Designing a nanobody against a Helarchaeota gelsolin-like domain

This site asks a binder to handle two kinds of chemistry at once. Nonpolar side chains from a helix and its neighboring strands lie beside a loop and helix end rich in charged residues, and any polar group that loses its water on binding needs a new partner. The target is a gelsolin-like domain-containing protein from a Candidatus Helarchaeota archaeon, and the binder is a nanobody of 118 residues. However plausible they seem, all structures and binding effects here are computed, not measured.

Target sequence: MSEPKIYHVIKGKLVEIKSAIFANGDSYVVEDPNRKILWIWIGSKSTVDEKFAAAEITQSELIKEHREFEIKSIEEGNEPNEFLDLFGESIKFVEGDVHSLLKHRENK

Starting nanobody sequence: QVKLEESGGGLVQAGGSLRLSCAASGSISSIASMGWFRQAPGKEREFVADIILGDGSTYYADSVKGRFTIYRDNYKNTVYLQMNSLKPEDTAVYYCNAFSLEDVRSYWGQGTQVTVSS

The two are predicted to dock like this:
């Protein structure tokens, strides 16, 4: 089984990261080689420009090496089960961006 | 929203030819690529061909190279799949696909049946 690769979209560039920690201010791209999907995860506080940049860099850099892959986008909070299954319990959703302190939801 | 409308499918004898068309409408200004997938009964959907609209580059699945040609007409946002030397194993529902940068999603057509008889 191929492991998924995770990229953080930073200033229109892809930066590979090892941990599935997705900040709501940013966008991320995940290679799913078993399903042949490039997932674009879009944080709920991402700007329109950041969404566009994530789509553009995925199309221009990743799809050219994965032409048979389908690109699917995910809005935060609407993650399909097949996306969540890539990471199991290791996936985390946080507020802010990766440069901010990680924040916990206080809903207990 | 983008709407894709396929046409041109049908029944053809092995060795014959068909041309599929896919017209995009709606919010079409940011479509980055268009292409074709196909699905035969009992099989997973598979990639056939695509074209990147910005630079015109094309890519084909190995199973169709040399027989199928994807191209765009002068009216942009319409792509064609010329299918030559058709074989019974090309029998499938063919789906048009388009990726929109602005909407950050793929759109799919309804599919058009291609049946190749031996």
């Amino acid at each position: 089984m191929s492991e998924p690769k995770i990229y953080h979209v930073i200033k229109g560039k892809l930066v590979e990261i090892k941990s599935a920690i997705f900040a709501n201010g940013d966008s991320y791209v995940v290679e799913d080689p078993n399903r042949k999907i490039l997932w674009i995860w879009i944080g709920s506080k991402s700007t329109v420009d950041e969404k566009f940049a994530a789509a553009e860099i995925t199309q221009s850099e990743l799809i050219k090496e994965h032409r048979e892959f389908e690109i699917k986008s995910i809005e935060e909070g609407n993650e399909p089960n097949e996306f969540l299954d890539l990471f199991g319990e290791s996936i985390k959703f946080v507020e802010g961006d990766v440069h901010s302190l990680l924040k916990h939801r206080e809903n207990k | 929203q983008v709407k894709l409308e396929e046409s041109g499918g049908g029944l053809v004898q092995a060795g014959g030819s068909l041309r599929l068309s896919c017209a995009a409408s709606g919010s079409i200004s940011s479509i980055a690529s268009m292409g074709w997938f196909r699905q035969a009964p009992g099989k997973e959907r598979e990639f056939v061909a695509d074209i990147i609209l910005g630079d015109g580059s094309t890519y084909y699945a190995d199973s169709v190279k040399g027989r199928f040609t994807i191209y765009r007409d002068n009216y942009k946002n319409t792509v064609y799949l010329q299918m030559n030397s058709l074989k019974p194993e090309d029998t499938a529902v063919y789906y048009c696909n388009a990726f929109s940068l602005e909407d950050v999603r793929s759109y799919w057509g309804q599919g058009t049946q291609v049946t190749v008889s031996s």

Residues are numbered sequentially along each chain, not by an antibody scheme. The starting nanobody is the first working design, and each mutant is made from and compared with the working design of the moment. Edits are always in the binder.

The first mutant changes Gly54 to Ser and Val104 to Pro, and predicted binding gets worse. Gly54 in CDR2 has no steady contact, whereas Val104 in CDR3 rests against target Ile40, Ile42, Lys51 and Ala55 and hydrogen bonds through its backbone to target Ser73. The mutant has no reliably modelled pose. Proline restricts the backbone and lacks an amide hydrogen, making it the likelier cause, though the edits are not separated. Neither is kept.

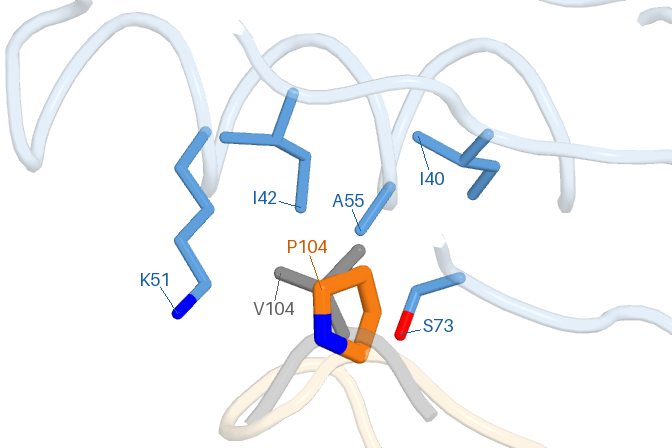
Val104 to Pro beside target Ile40, Ile42, Lys51, Ala55 and Ser73, with the old side chain gray, the new one orange and target residues blue. In every panel, a dashed line is a polar contact in that particular model; the discussion ignores those that don't recur across predictions.

In the Asp50 to Val mutant, the predicted interaction is greatly weakened. Asp50 in CDR2 forms a salt bridge with target Arg67, and with valine there the nanobody cannot be placed with confidence. A nonpolar side chain offers nothing to the arginine's charge, which suggests that this pairing helps anchor the complex. Asp50 stays.

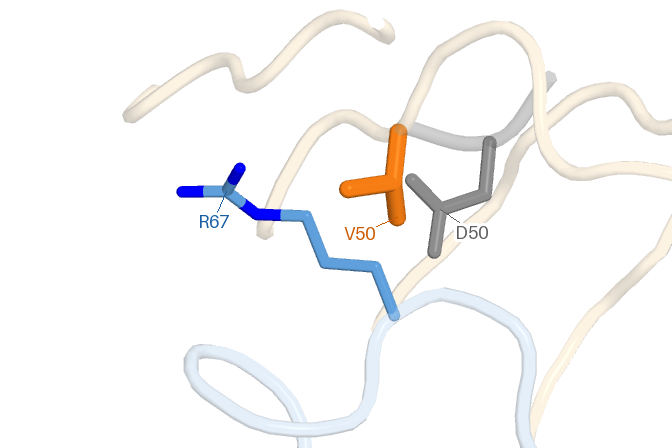
Asp50 to Val beside target Arg67.

The calculations indicate that Leu101 to Ser with Arg105 to Trp, both in CDR3, strongly disfavors complex formation. Leu101 lies on the target helix at Phe52, Ala55 and Glu56, while Arg105 only grazes target Ser73. No convincing arrangement emerges for the mutant, and it is dropped. Small, polar serine probably cannot cover the helix as leucine does, although the bulky tryptophan may also contribute.

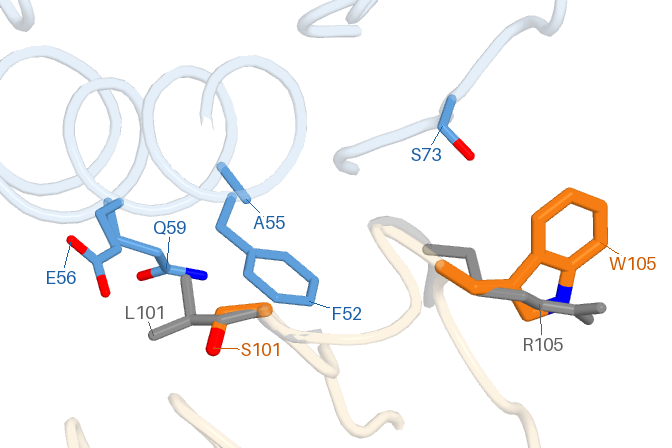
Leu101 to Ser and Arg105 to Trp beside target Phe52, Ala55, Glu56, Gln59 and Ser73.

Upon changing Ser57 to Asp and Glu102 to Phe, the complex is predicted to form more readily. Ser57 in CDR2 hardly reaches target Arg67, but Asp57 makes both a salt bridge and a backbone hydrogen bond with it. Position 102 in CDR3 only brushes target Phe52, before and after. The contacts point to the aspartate, though this pair alone cannot assign credit. Both edits enter the working design.

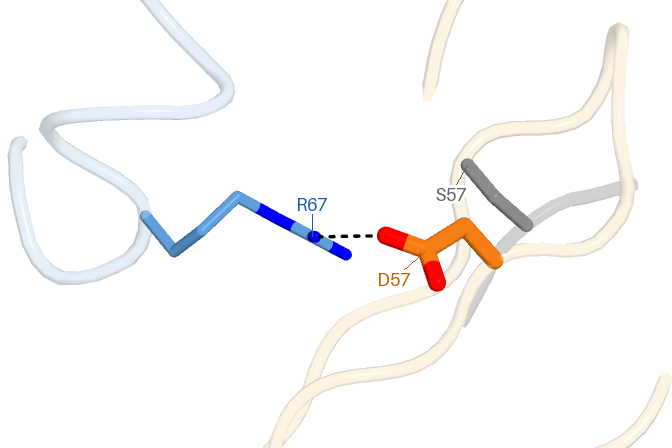
Ser57 to Asp beside target Arg67.

When it comes to Asp57 to Gly, predicted binding gets worse. Glycine gives up the salt bridge and hydrogen bond to target Arg67. Binder Phe47 also leaves that arginine, and binder Ile52 and Asp55 lose hold of target Lys64. Because the binder's Phe102 is still present, this mutant supports a contribution from Asp57 itself, although glycine's flexibility may add to the loss. Asp57 is retained.

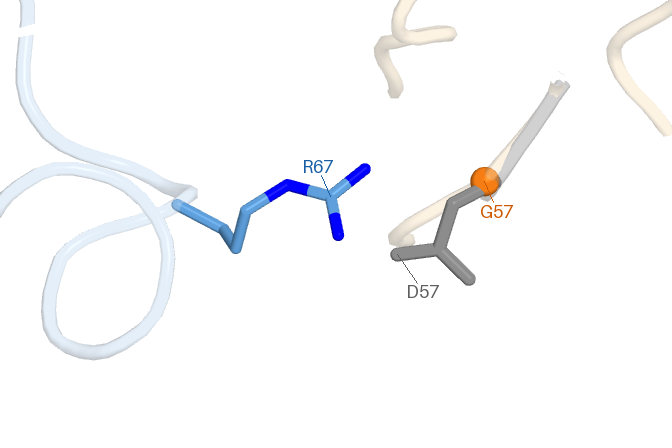
Asp57 to Gly beside target Arg67.

In the mutant carrying Asp55 to Tyr and Ser106 to Asn, the computed interaction is much weaker. Asp55 in CDR2 pairs with target Lys64, and Ser106 in CDR3 hydrogen bonds to the backbone of target Ile71. The mutant's placement is too uncertain to read. Tyrosine removes a charge and asparagine changes the reach of a hydrogen bonding group, so either could be responsible. Both are discarded.

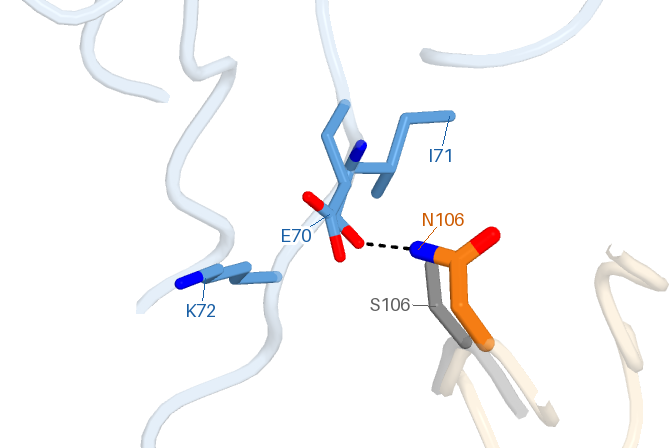
Ser106 to Asn beside target Glu70, Ile71 and Lys72.

According to the calculations, Tyr59 to Arg with Arg105 to Ser strongly disfavors the complex. Tyr59 in CDR2 lies against target Arg67 and Glu68, whereas Arg59 reaches target Ile63 and the backbone of target His66 and Phe69. Position 105 still only skims target Ser73. New hydrogen bonds appear elsewhere, but binder Phe47, Asp50 and Ile52 all lose target Arg67, and binder Arg45 approaches the like charge of target Lys72. The new bonds apparently cannot repay the disruption around the target's arginine, and the working design stands.

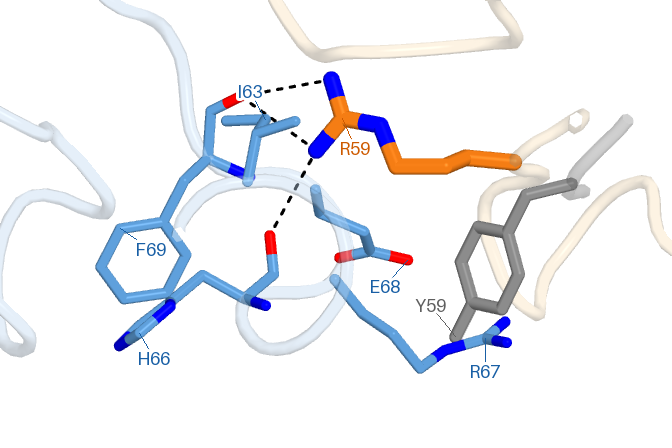
Tyr59 to Arg beside target Ile63, His66, Arg67, Glu68 and Phe69.

With Ala32 changed to Leu, the complex is expected to form far less readily. Ala32 in CDR1 sits against target Gln59, and the leucine mutant finds no dependable pose. A space that suits a methyl group may be too tight for a larger, branched side chain. Alanine remains.

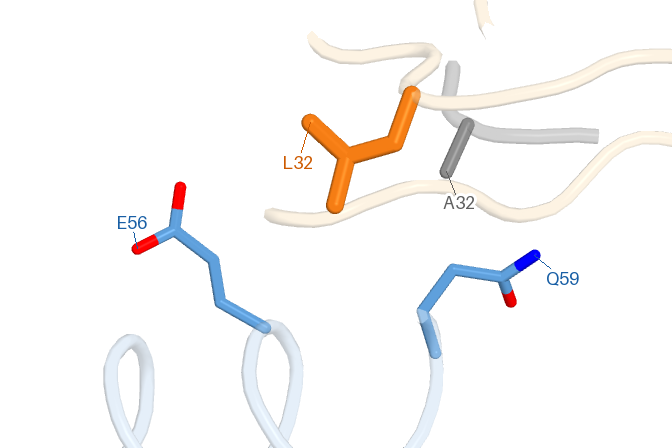
Ala32 to Leu beside target Glu56 and Gln59.

As for Ile52 to Leu, predicted binding gets better. This CDR2 residue keeps its contacts with target Lys64 and Arg67 and adds target Ile63. The two side chains are alike in size and both nonpolar, so the gain probably comes from shape, with leucine branching farther from the backbone. Leu52 joins the working design.

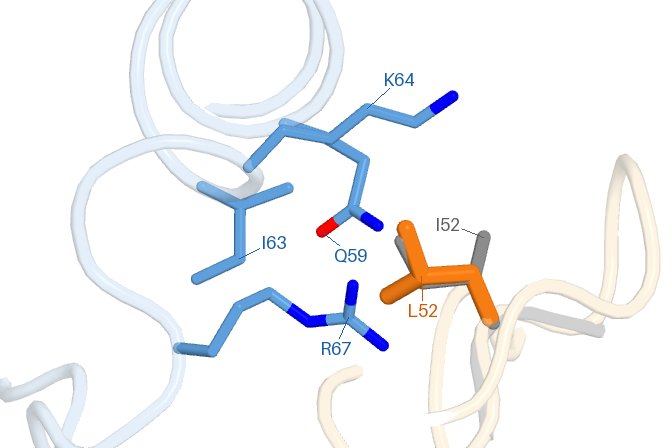
Ile52 to Leu beside target Gln59, Ile63, Lys64 and Arg67.

In the Ser106 to Gly mutant, the modelled interaction is greatly weakened. Glycine removes the hydroxyl that bonds to the backbone of target Ile71, and no trustworthy pose results. This single edit shows that the prediction is sensitive to position 106, plausibly through both that bond and the stiffness of CDR3. Serine is kept.

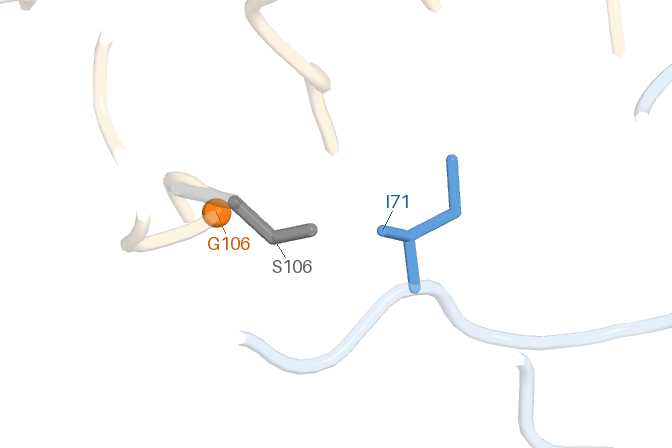
Ser106 to Gly, laid onto the earlier design's pose, beside target Ile71.

The calculations indicate that Ser33 to Trp with Tyr59 to Ala is roughly neutral toward complex formation. Ser33 in CDR1 scarcely meets target Gln59, while Trp33 leans on target Ile71. Ala59 keeps target Arg67 but loses Glu68, and binder Leu52 slips off target Ile63. Either the tyrosine ring is dispensable or the tryptophan makes up for it. Neither edit is carried forward.

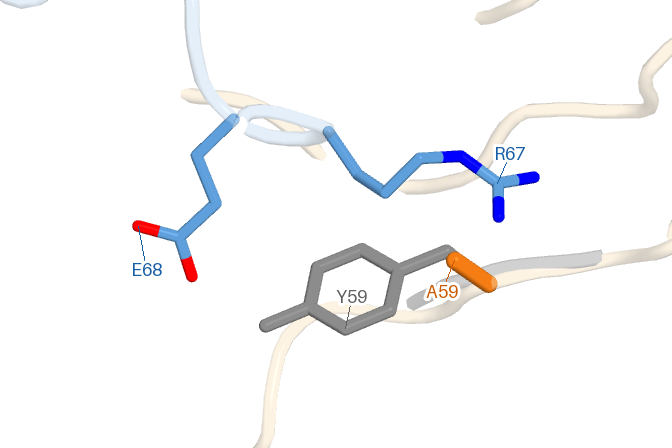
Tyr59 to Ala beside target Arg67 and Glu68.

Upon changing Phe99 to Asn, the complex is predicted to form much less readily. Phe99 in CDR3 spans target Ala55 on the helix and Ile71 on a strand, and asparagine keeps only the latter. Binder Leu101 picks up target Glu56, but a short polar amide seems a poor substitute for a ring on this nonpolar surface. The edit is set aside.

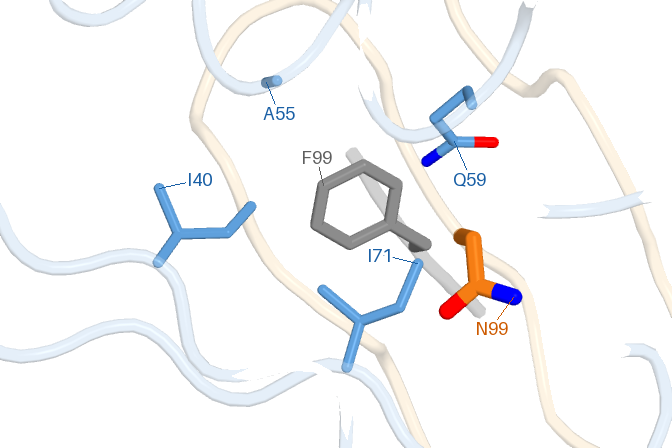
Phe99 to Asn beside target Ile40, Ala55, Gln59 and Ile71.

When it comes to Val104 to Ile, computed binding gets worse. Isoleucine keeps target Lys51, Ala55 and the backbone bond to Ser73, but now rests on that serine instead of target Ile40 and Ile42. Binder Phe37, Tyr59 and Phe99 lose target Glu70, Glu68 and Ala55, respectively, while binder Ser106 gains Glu70. The extra carbon appears to keep the side chain from seating fully, shifting the wider interface. Valine stays.

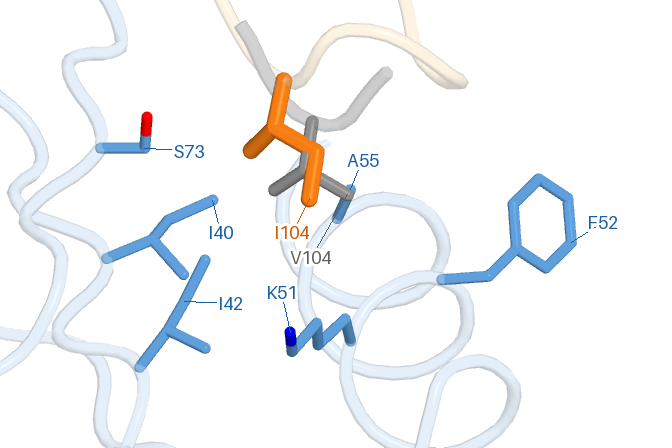
Val104 to Ile beside target Ile40, Ile42, Lys51, Phe52, Ala55 and Ser73.

In the mutant with Ile51 to Arg and Leu101 to Gly, the predicted interaction is far weaker. Ile51 in CDR2 has no lasting target contact, while Leu101 in the working design covers target Phe52, Ala55 and Gln59. The mutant's pose is unresolved. Stripping away the leucine is an obvious suspect, but a charge at position 51 could also disturb the nanobody's own fold. Both edits are dropped.

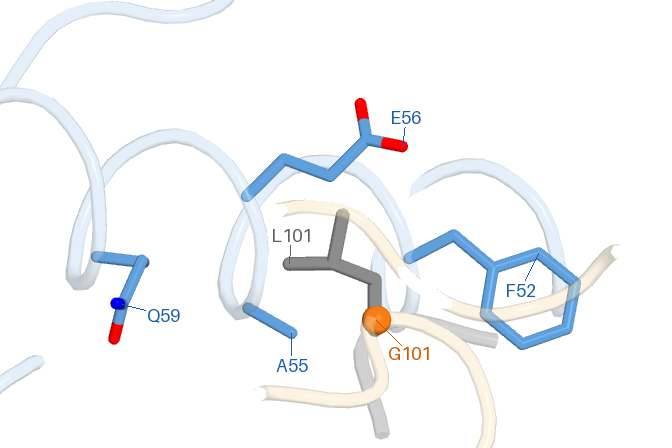
Leu101 to Gly beside target Phe52, Ala55, Glu56 and Gln59.

By the calculations, Phe99 to Pro strongly disfavors complex formation. Like asparagine, proline keeps target Ile71 and loses Ala55. Binder Leu101 also leaves target Phe52, binder Leu52 leaves target Ile63, and binder Val104 trades its hydrogen bond to target Ser73 for simple contact. Nonpolar character alone seems insufficient without the ring's reach, and proline may distort the loop as well. Phe99 remains.

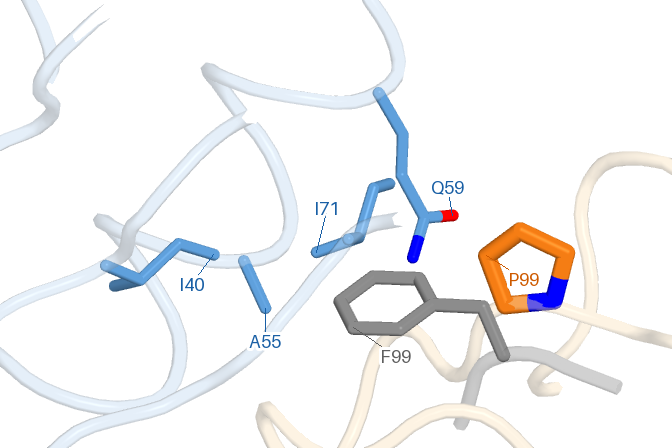
Phe99 to Pro beside target Ile40, Ala55, Gln59 and Ile71.

With Ser33 changed to Arg, the complex is predicted to form far more readily. Where serine only brushes target Gln59, arginine lies along target Ile63 and hydrogen bonds to the backbone of target Arg67 and Phe69. Binder Ala32 also gains a backbone bond to target Gln59. Arginine probably suits this spot because its long stem covers nonpolar surface while its tip donates to the loop's carbonyls, outweighing the approach of binder Arg45 to target Lys72. Arg33 enters the working design.

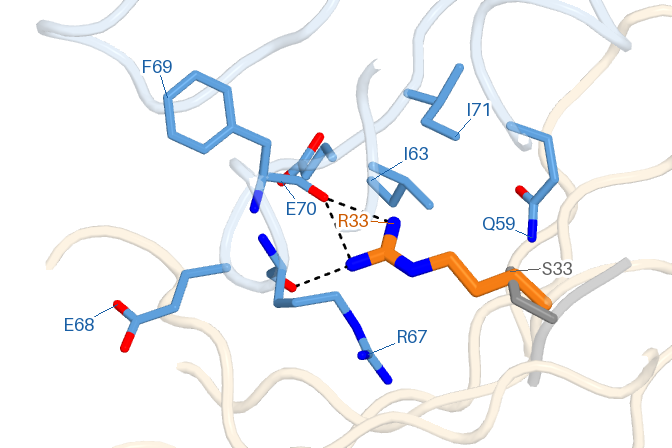
Ser33 to Arg beside target Gln59, Ile63 and Arg67 through Ile71.

As for Thr58 to Ser with Tyr59 to Pro, predicted binding gets much worse. Position 58 in CDR2 stays at the fringe of target Arg67, and Pro59 keeps that arginine but loses target Glu68. The roughly neutral mutant containing Ala59 loses the same contact, so contacts do not explain this drop. Proline may strain the binder's strand, though its effect is not isolated. Neither edit is kept.

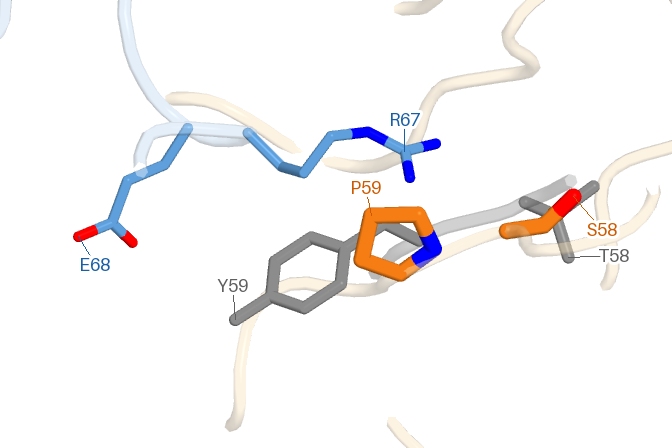
Tyr59 to Pro and Thr58 to Ser beside target Arg67 and Glu68.

The best design overall carries Ser33 to Arg, Ile52 to Leu, Ser57 to Asp and Glu102 to Phe. Its interface is modelled with confidence, and its predicted binding is far better than that of the starting nanobody.

Final nanobody sequence: QVKLEESGGGLVQAGGSLRLSCAASGSISSIARMGWFRQAPGKEREFVADILLGDGDTYYADSVKGRFTIYRDNYKNTVYLQMNSLKPEDTAVYYCNAFSLFDVRSYWGQGTQVTVSS

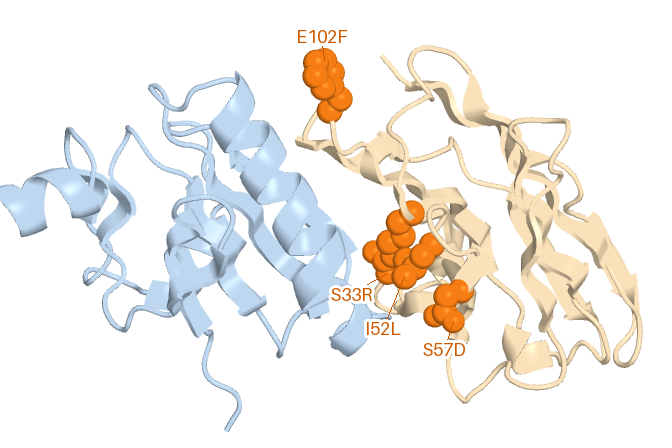
The whole final complex, with the target pale blue, the binder pale orange and the side chains that differ from the start as orange spheres.

At the target's charged loop, the predictions favor surrounding Arg67 with the binder's Asp50 and Asp57, supported by packing from Phe47, Leu52 and Tyr59. They also favor arginine at binder position 33 to reach the loop's backbone and, together with Leu52, to cover target Ile63. On the target's helix and strands, they favor closely fitted nonpolar side chains from CDR3: a ring at 99, valine at 104 and probably leucine at 101, which is only ever changed in paired edits. Serine at binder position 106 supplies a short hydrogen bond to the backbone of target Ile71. The binder's Phe102 has no demonstrated role.

The same predictions argue against removing either acid beside target Arg67, adding bulk at binder positions 32 or 104, shrinking 99 or 101, or replacing the serine at 106. Proline at 59, 99 or 104 and arginine at 59 appear only in mutants that fare worse. What they favor is an added contact that leaves both the grip on target Arg67 and the seating of CDR3 intact.